The target is a DUF1737 domain-containing protein from Hoeflea, possibly a single domain of it.

Target sequence: MKLYRFLTGPDDSAFCHKVSLALSKGWQLHGSPSLSFNAATGLMHCGQAVTKEVEGKAYDPDMKLGDQ

Starting nanobody (VHH), numbered sequentially along the chain: QVQLVESGGGLVQAGGSLRLACIASGRTFTIDAMAWFRQAPGKEREFVAAILWYAGSTYYGESVKGRFTISRDNAKNTVYLQMNRLKPEDTAVYFCAAGEDGDYFTSRDKLYDFWGQGTQVTVSS

Computed backbone of the complex, before any changes:
């Protein structure tokens, strides 16, 4: 089945490393990244959707997506 | 891997305050949310508070809303729980938890990936 993650982080290299780690585990980029300004914190918030096809499993809402 | 260490627990009189800290180490760039849970003897683990690590949004359990404040210090990789107007029913072991899967808010303990060992909070009357 196909899994979805919406990765989020700061507008610095920590976010790039988070996305790169997901890619290294076989996740694929889905769509363009996003940036938004959080006026309450004064910080930029980055997002990137990723997907992965996982064979031989049914979806379980208790599964840890980062371990798939 | 992420490691979490809690501190700041202890004995306090009813009406008093305590501040818990949770220091994260390891691959902390994978964290999306941090939370506090608590467990009293003979009871199920209860959601206390959560903070979205980068967005800063906060969420509280009904029994602590208005009395407890969760906050973070990104420079120290630390999350705090300020507990005010403590009651004997707040007595529990408090656990820090971290999730890494783009979870926005969740009160479901099984969706948090990493856990500390817990710190005891005892509120005497």
């Amino acid at each position: 089945m196909k899994l979805y993650r919406f990765l989020t982080g700061p507008d610095d290299s920590a976010f790039c490393h988070k996305v790169s780690l997901a890619l290294s585990k076989g996740w694929q980029l889905h769509g363009s990244p996003s940036l938004s300004f959080n006026a309450a914190t004064g910080l930029m918030h980055c997002g990137q959707a990723v997907t992965k096809e996982v064979e031989g499993k049914a979806y379980d809402p208790d599964m840890k997506l980062g371990d798939q | 891997q992420v490691q979490l260490v809690e501190s700041g627990g202890g004995l306090v009189q009813a009406g008093g305050s305590l501040r818990l800290a949770c220091i994260a180490s390891g691959r902390t760039f994978t964290i999306d949310a941090m939370a506090w849970f608590r467990q009293a003897p003979g009871k199920e683990r209860e959601f206390v508070a959560a903070i979205l690590w980068y967005a800063g949004s906060t969420y509280y359990g009904e029994s602590v809303k208005g009395r407890f404040t969760i906050s973070r210090d990104n420079a120290k990789n630390t999350v705090y729980l300020q507990m005010n107007r403590l009651k004997p029913e707040d007595t529990a072991v408090y656990f820090c938890a971290a999730g890494e899967d783009g979870d926005y808010f969740t009160s479901r303990d099984k969706l948090y990936d990493f856990w500390g060992q817990g710190t005891q909070v005892t509120v005497s009357s």

All structures and binding effects described here are inferred by computation, not observed in experiments.

Variant 1 makes the edit L111->R in CDR3, which is predicted to be neutral. With either leucine or arginine, the nanobody has no reliable placement on the target, so there are no contacts to interpret. The starting design remains the parent sequence.

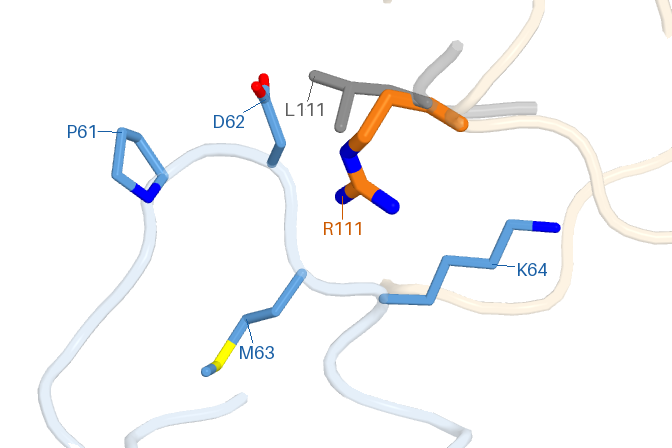
L111->R beside target P61, D62, M63 and K64, with the old side chain gray, the new one orange and target residues blue. Throughout, dashed lines are the polar contacts of just the one model drawn; the description keeps to bonds found in a majority of the models.

Variant 2 combines F29->M in CDR1, Y54->R in CDR2, and R108->K and D113->E in CDR3. The calculation disfavors it. The binding mode is still uncertain, so contacts cannot explain the decline, and the edits are dropped.

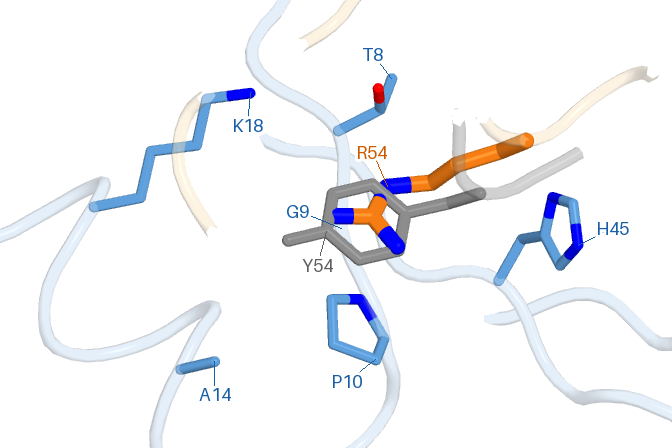
Y54->R with target T8, G9, P10, A14, K18 and H45.

Variant 3 carries D32->E in CDR1, L52->R in CDR2, and D103->G and D113->N in CDR3. It is predicted to stabilize the complex and becomes the parent sequence. A defined binding mode now emerges. Binder E32 hydrogen-bonds to the backbone and side chain of target T8, on a strand, and forms a salt bridge with K18, on a helix. Glutamate's extra methylene may help it span the two. Binder R52 grazes target T8, binder N113 grazes target K64 and D67, and binder G103 has no lasting contact. E32 is the most engaged, but credit belongs to the whole set.

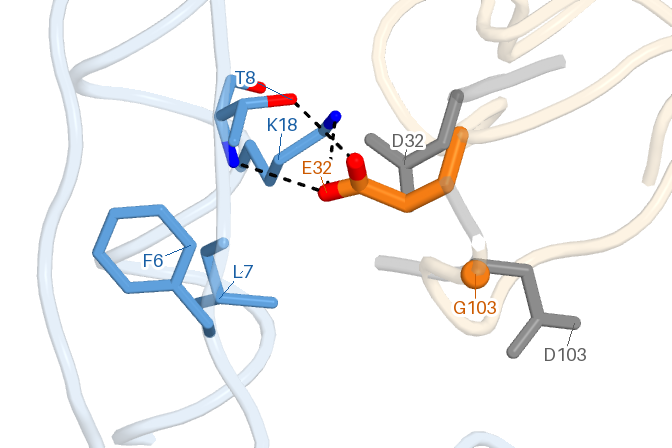
D32->E and D103->G with target F6, L7, T8 and K18.

Variant 4 introduces D101->G, L111->R and N113->E, all in CDR3. The modelled interface improves, and these edits are carried forward. Binder D101 had a salt bridge with target R5 and hydrogen bonds to the backbone of L65 and G66, whereas glycine only brushes them. Binder R111 keeps leucine's contact with target D62 and adds a hydrogen bond to the P61 backbone. Binder E113 settles against target K64 and G66, hydrogen-bonding to the latter's backbone, though it lies near the like-charged D67. Elsewhere, binder E32 gains packing against target K18, while binder K110 loses its salt bridge with target D62.

The gains apparently outweigh the lost charge pairs. L111->R made no difference in variant 1, perhaps because it needs an already docked loop.

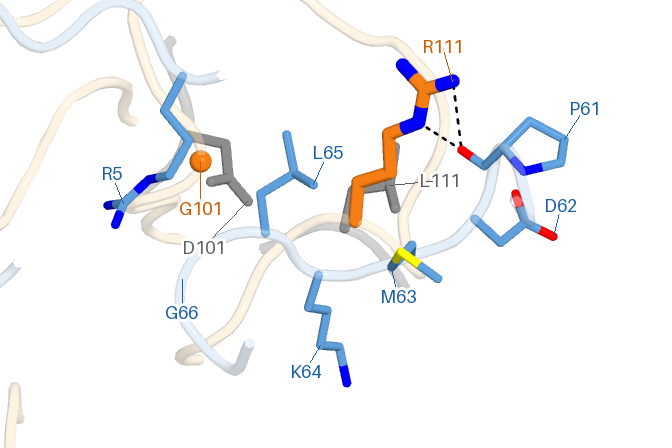
D101->G and L111->R with target R5 and P61 through G66.

Variant 5, T30->S in CDR1, is predicted to be tolerated, with no real change. Both side chains merely skim target K18 and L21, so threonine's methyl group seems to contribute little. The parent sequence keeps T30.

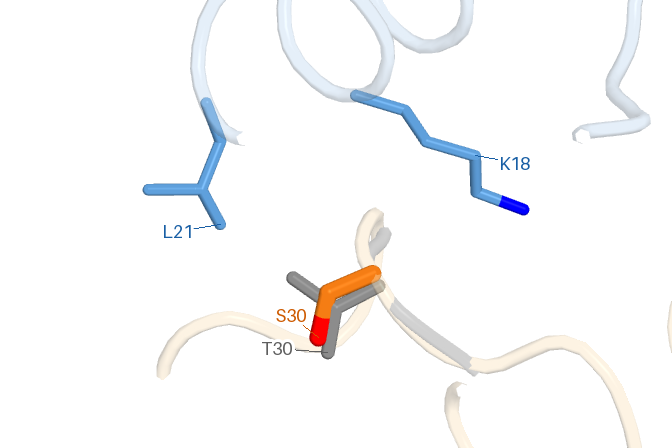
T30->S with target K18 and L21.

Variant 6, F29->R in CDR1, is predicted to destabilize the complex severely and is discarded. The phenylalanine rests on target helix residues H17, K18 and L21, and its backbone hydrogen-bonds to K18. With arginine, the docking becomes uncertain. This patch probably suits a nonpolar ring better than a positive charge placed beside a lysine.

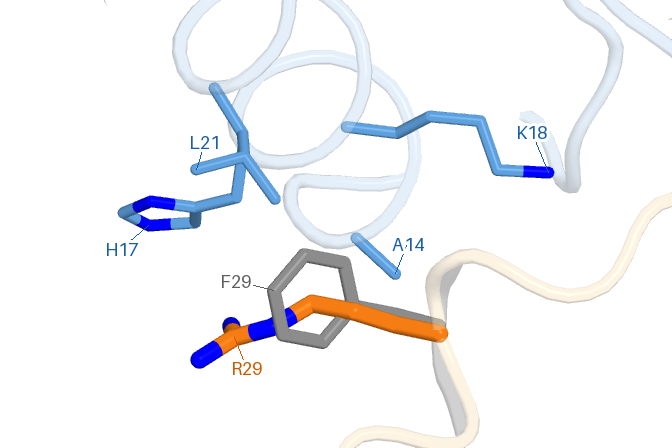
F29->R with target A14, H17, K18 and L21.

Variant 7, E32->G in CDR1, is predicted to bind far more weakly and is not kept. Glycine has no side chain to lie against target L7, hydrogen-bond to T8 or pair with K18, and no dependable binding mode remains. This single edit supports the reading that the glutamate is an anchor.

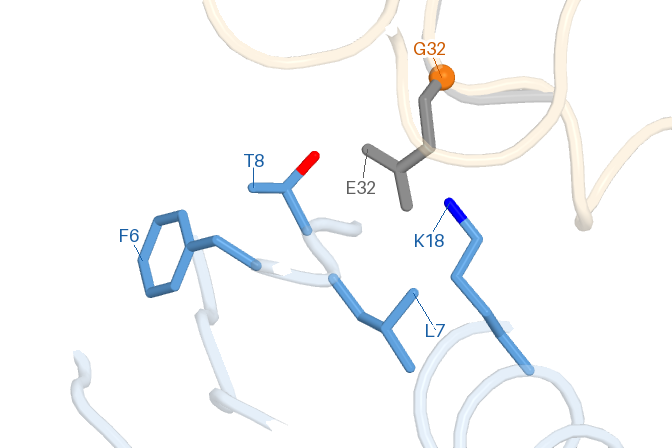
E32->G laid onto the parent's pose, with target F6, L7, T8 and K18.

Variant 8 pairs G102->I with R108->F in CDR3. The calculation strongly disfavors it, and the parent sequence stands. Binder G102 lay lightly against target F6, and binder R108 formed a salt bridge with target D62. The variant has no clear placement. Isoleucine may crowd the strand, and phenylalanine cannot pair with a carboxylate, but the two effects cannot be separated.

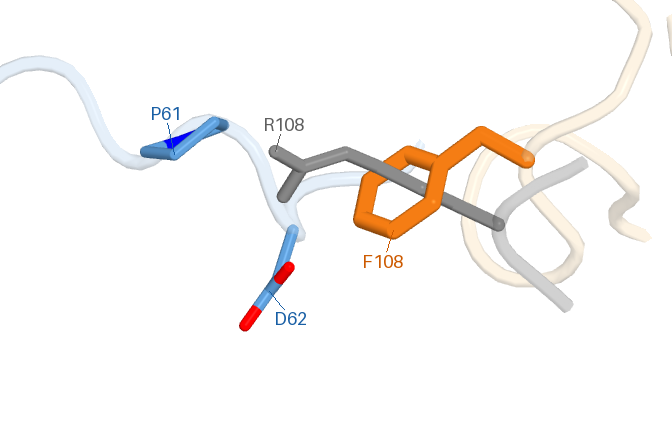
R108->F with target P61 and D62.

Variant 9 combines M34->I in CDR1 with A55->G in CDR2. It is predicted to be advantageous and becomes the parent sequence. Binder position 34 has no persistent target contact before or after. Binder A55 brushed target H45, and glycine also brushes N38 and T41. Such faint contacts explain little, although either edit might help the loops settle.

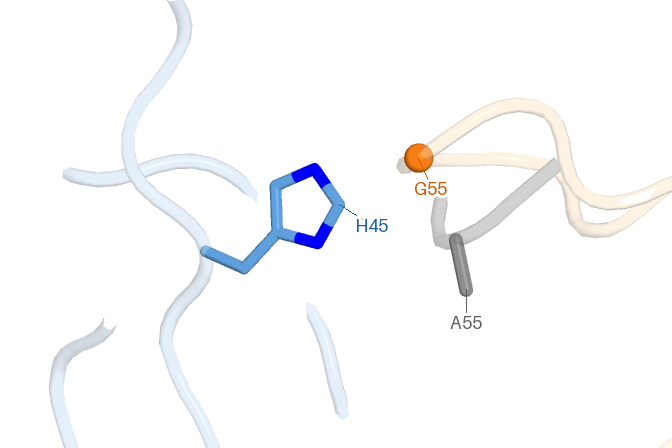
A55->G with target H45.

Variant 10, G99->Y in CDR3, is favored by the calculation and is retained. Neither residue holds a contact with the target. Nearby, binder F29 gains packing against target A14, binder E32 loses its packing against target K18, and binder E113 no longer sits with its charge close to that of target D67. The benefit seems indirect, possibly through a change in loop shape.

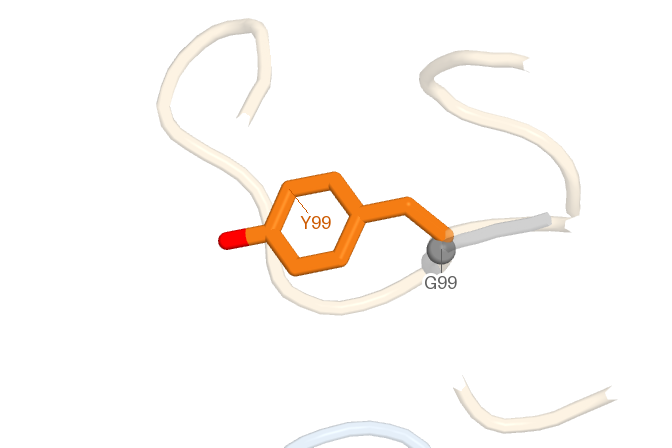
G99->Y, with no target residue close enough to be drawn.

Variant 11 makes Y104->F and Y112->R in CDR3. The modelled interface deteriorates sharply, so both are dropped. Binder Y104 had no stable target contact and binder Y112 only grazed target K64, which hardly explains why the docking becomes unreliable. One or both tyrosines may support the loop's conformation.

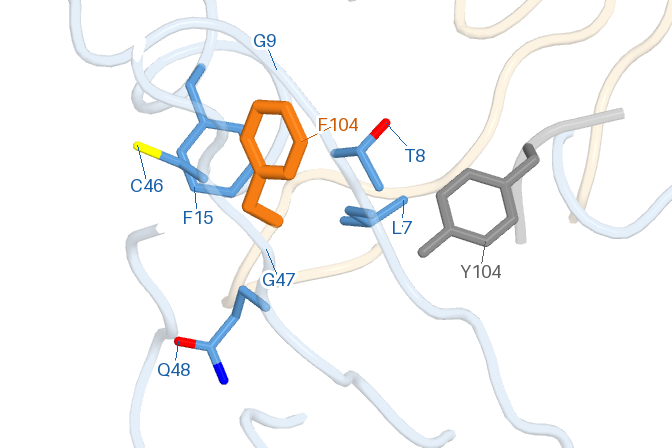
Y104->F laid onto the parent's pose, with target L7, T8, G9, F15 and C46 through Q48.

Variant 12, F105->W in CDR3, is predicted to bind more tightly and becomes the parent sequence. Neither ring engages the target persistently, but the neighboring binder Y104 now lies against target T8. The larger indole may work by positioning that neighbor.

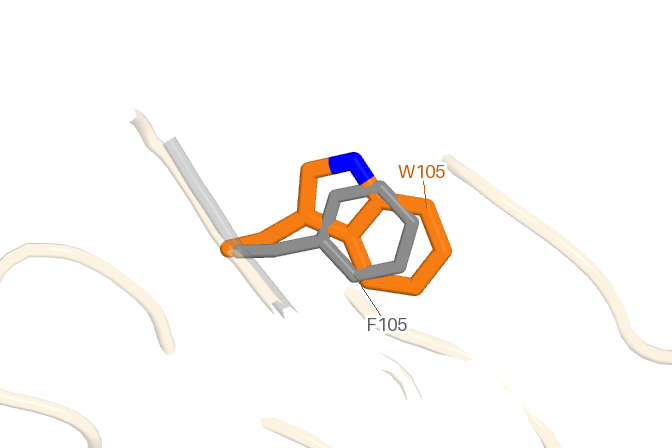
F105->W, with no target residue near enough to appear.

Variant 13, R52->Y in CDR2, is predicted to be very damaging and is rejected. In the parent sequence, the arginine hydrogen-bonds to target T8, whereas tyrosine makes no lasting contact. A long, flexible donor probably reaches T8 in a way that a rigid ring cannot.

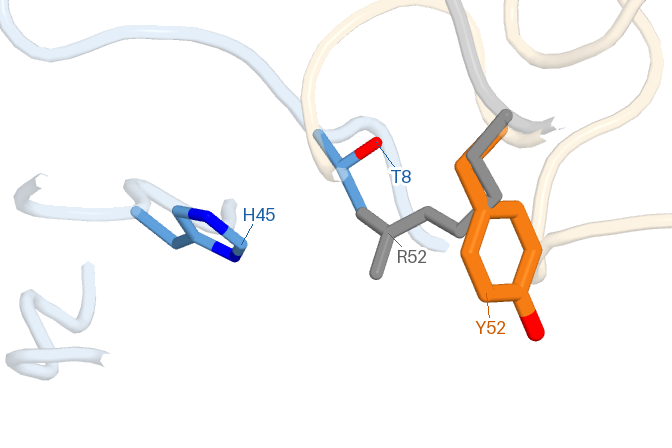
R52->Y with target T8 and H45.

Variant 14 brings together E32->K in CDR1 and G102->R, K110->L and R111->L in CDR3. It is predicted to destabilize the complex greatly and is set aside. The binding mode is no longer defined. Lysine at binder position 32 would put a like charge beside target K18, and arginine at 102 adds bulk near target F6. The leucines remove positive charges beside target D62, along with the side chain that hydrogen-bonds to P61. Any of these could contribute.

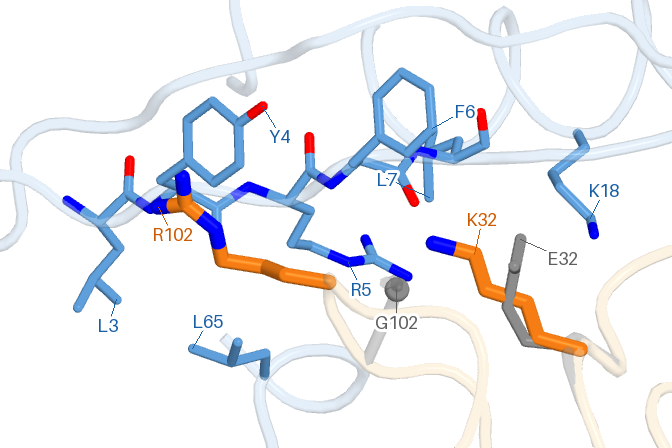
E32->K and G102->R laid onto the parent's pose, with target L3 through L7, K18 and L65.

Variant 15 has F29->I and T30->I in CDR1, with R111->K and E113->S in CDR3. It is heavily disfavored by the calculation and is not carried forward. The nanobody loses its reliable placement. Isoleucine may cover target H17, K18 and L21 less well than binder F29 does, while binder T30 had only a marginal contact there. The CDR3 edits replace the side chains that hydrogen-bond to the backbone of target P61 and G66. No single cause is isolated.

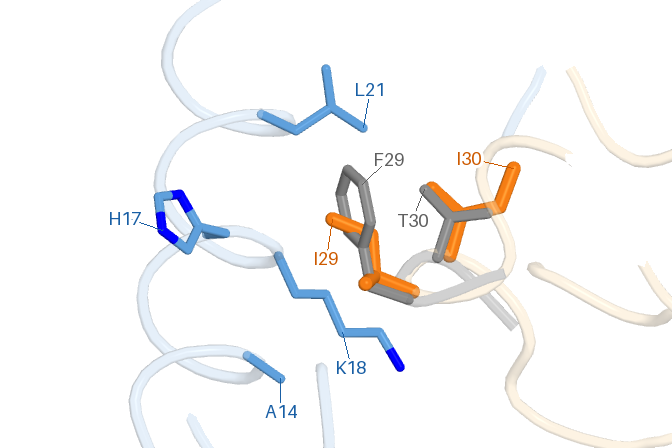
F29->I and T30->I with target A14, H17, K18 and L21.

Variant 16 makes R111->K alone. It is predicted to bind more weakly, so arginine stays. Arginine lies against target D62 and hydrogen-bonds to the P61 backbone, while lysine only skims P61 through K64. Since the charge is unchanged, the guanidinium group's reach and hydrogen-bonding geometry probably matter.

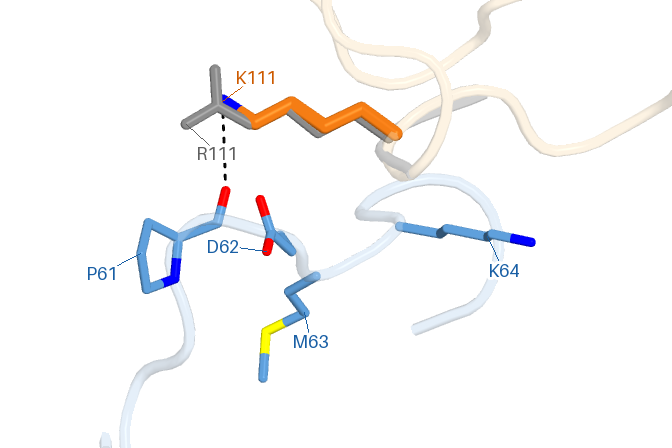
R111->K with target P61, D62, M63 and K64.

Variant 17 couples Y54->R in CDR2 with G103->F in CDR3. The modelled interface deteriorates greatly, and neither edit is kept. Binder Y54 nestles among target G9, P10, L43 and H45 and hydrogen-bonds to the M44 backbone, but arginine retains only the P10 contact. Binder G103 had a backbone-to-backbone hydrogen bond with target F6. Phenylalanine leans on F6 instead, and the bond passes to binder G102. Binder E32 also loses its packing against target L7. Both the emptied tyrosine site and the shifted loop are plausible causes.

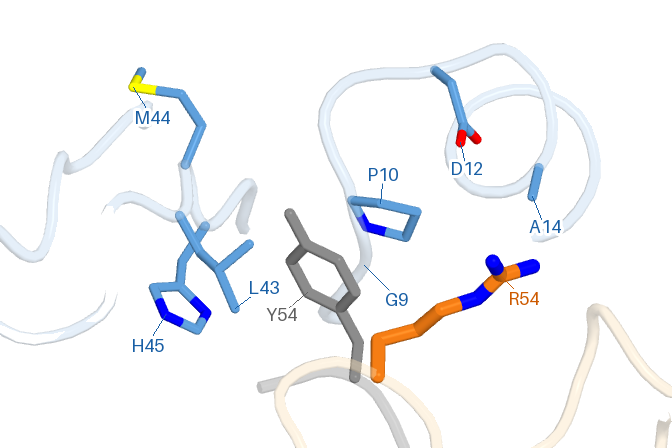
Y54->R with target G9, P10, L43, M44 and H45.

Variant 18, G101->V in CDR3, is predicted to be highly damaging and is discarded. The glycine's backbone hydrogen-bonds to target R5, and with valine the docking becomes uncertain. Aspartate fitted here in variant 3, so size alone is an unlikely explanation. Valine's branched, nonpolar side chain may strain the loop or suit these polar surroundings poorly.

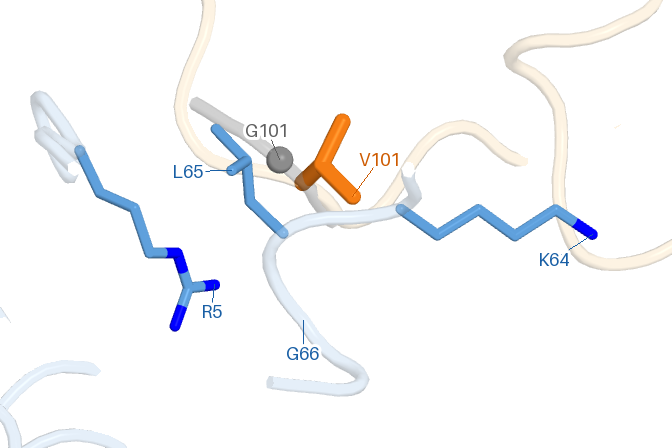
G101->V with target R5, K64, L65 and G66.

The best design overall is variant 12, which has a confidently modelled interface and is predicted to bind far better than the start. It accumulates D32->E, M34->I, L52->R, A55->G, G99->Y, D101->G, D103->G, F105->W, L111->R and D113->E.

Final sequence: QVQLVESGGGLVQAGGSLRLACIASGRTFTIEAIAWFRQAPGKEREFVAAIRWYGGSTYYGESVKGRFTISRDNAKNTVYLQMNRLKPEDTAVYFCAAYEGGGYWTSRDKRYEFWGQGTQVTVSS

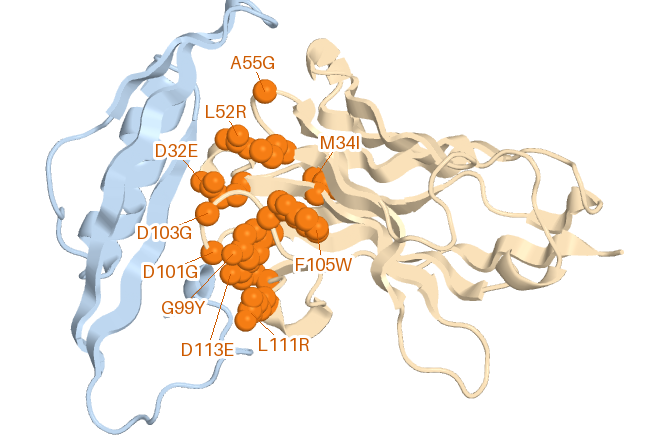
The whole final complex, with the target pale blue, the binder pale orange and side chains that differ from the start as orange spheres.

Against this target, the predictions favor a binder that holds the R5 to T8 strand and its surroundings. In CDR1, they favor phenylalanine at 29 on the target's H17, K18 and L21, and glutamate at 32 linking target T8 and K18. In CDR2, they favor arginine at 52 to reach target T8 and, less directly tested, tyrosine at 54 between target P10 and H45.

In CDR3, the favored design has glycines at 101 to 103, in a stretch whose backbone hydrogen-bonds to target R5 and F6. Binder R108, K110 and R111 gather around target D62, with arginine preferred over lysine at 111, and binder E113 meets the target's G66 backbone. Aromatic residues at binder positions 99 and 105 appear to help indirectly.

The calculations argue against a positive charge at binder position 29, removing the side chain at 32, tyrosine at 52 and valine at 101. More tentatively, since those edits came in groups, they also discourage bulk at 102 or 103 and loss of the positive charges facing target D62.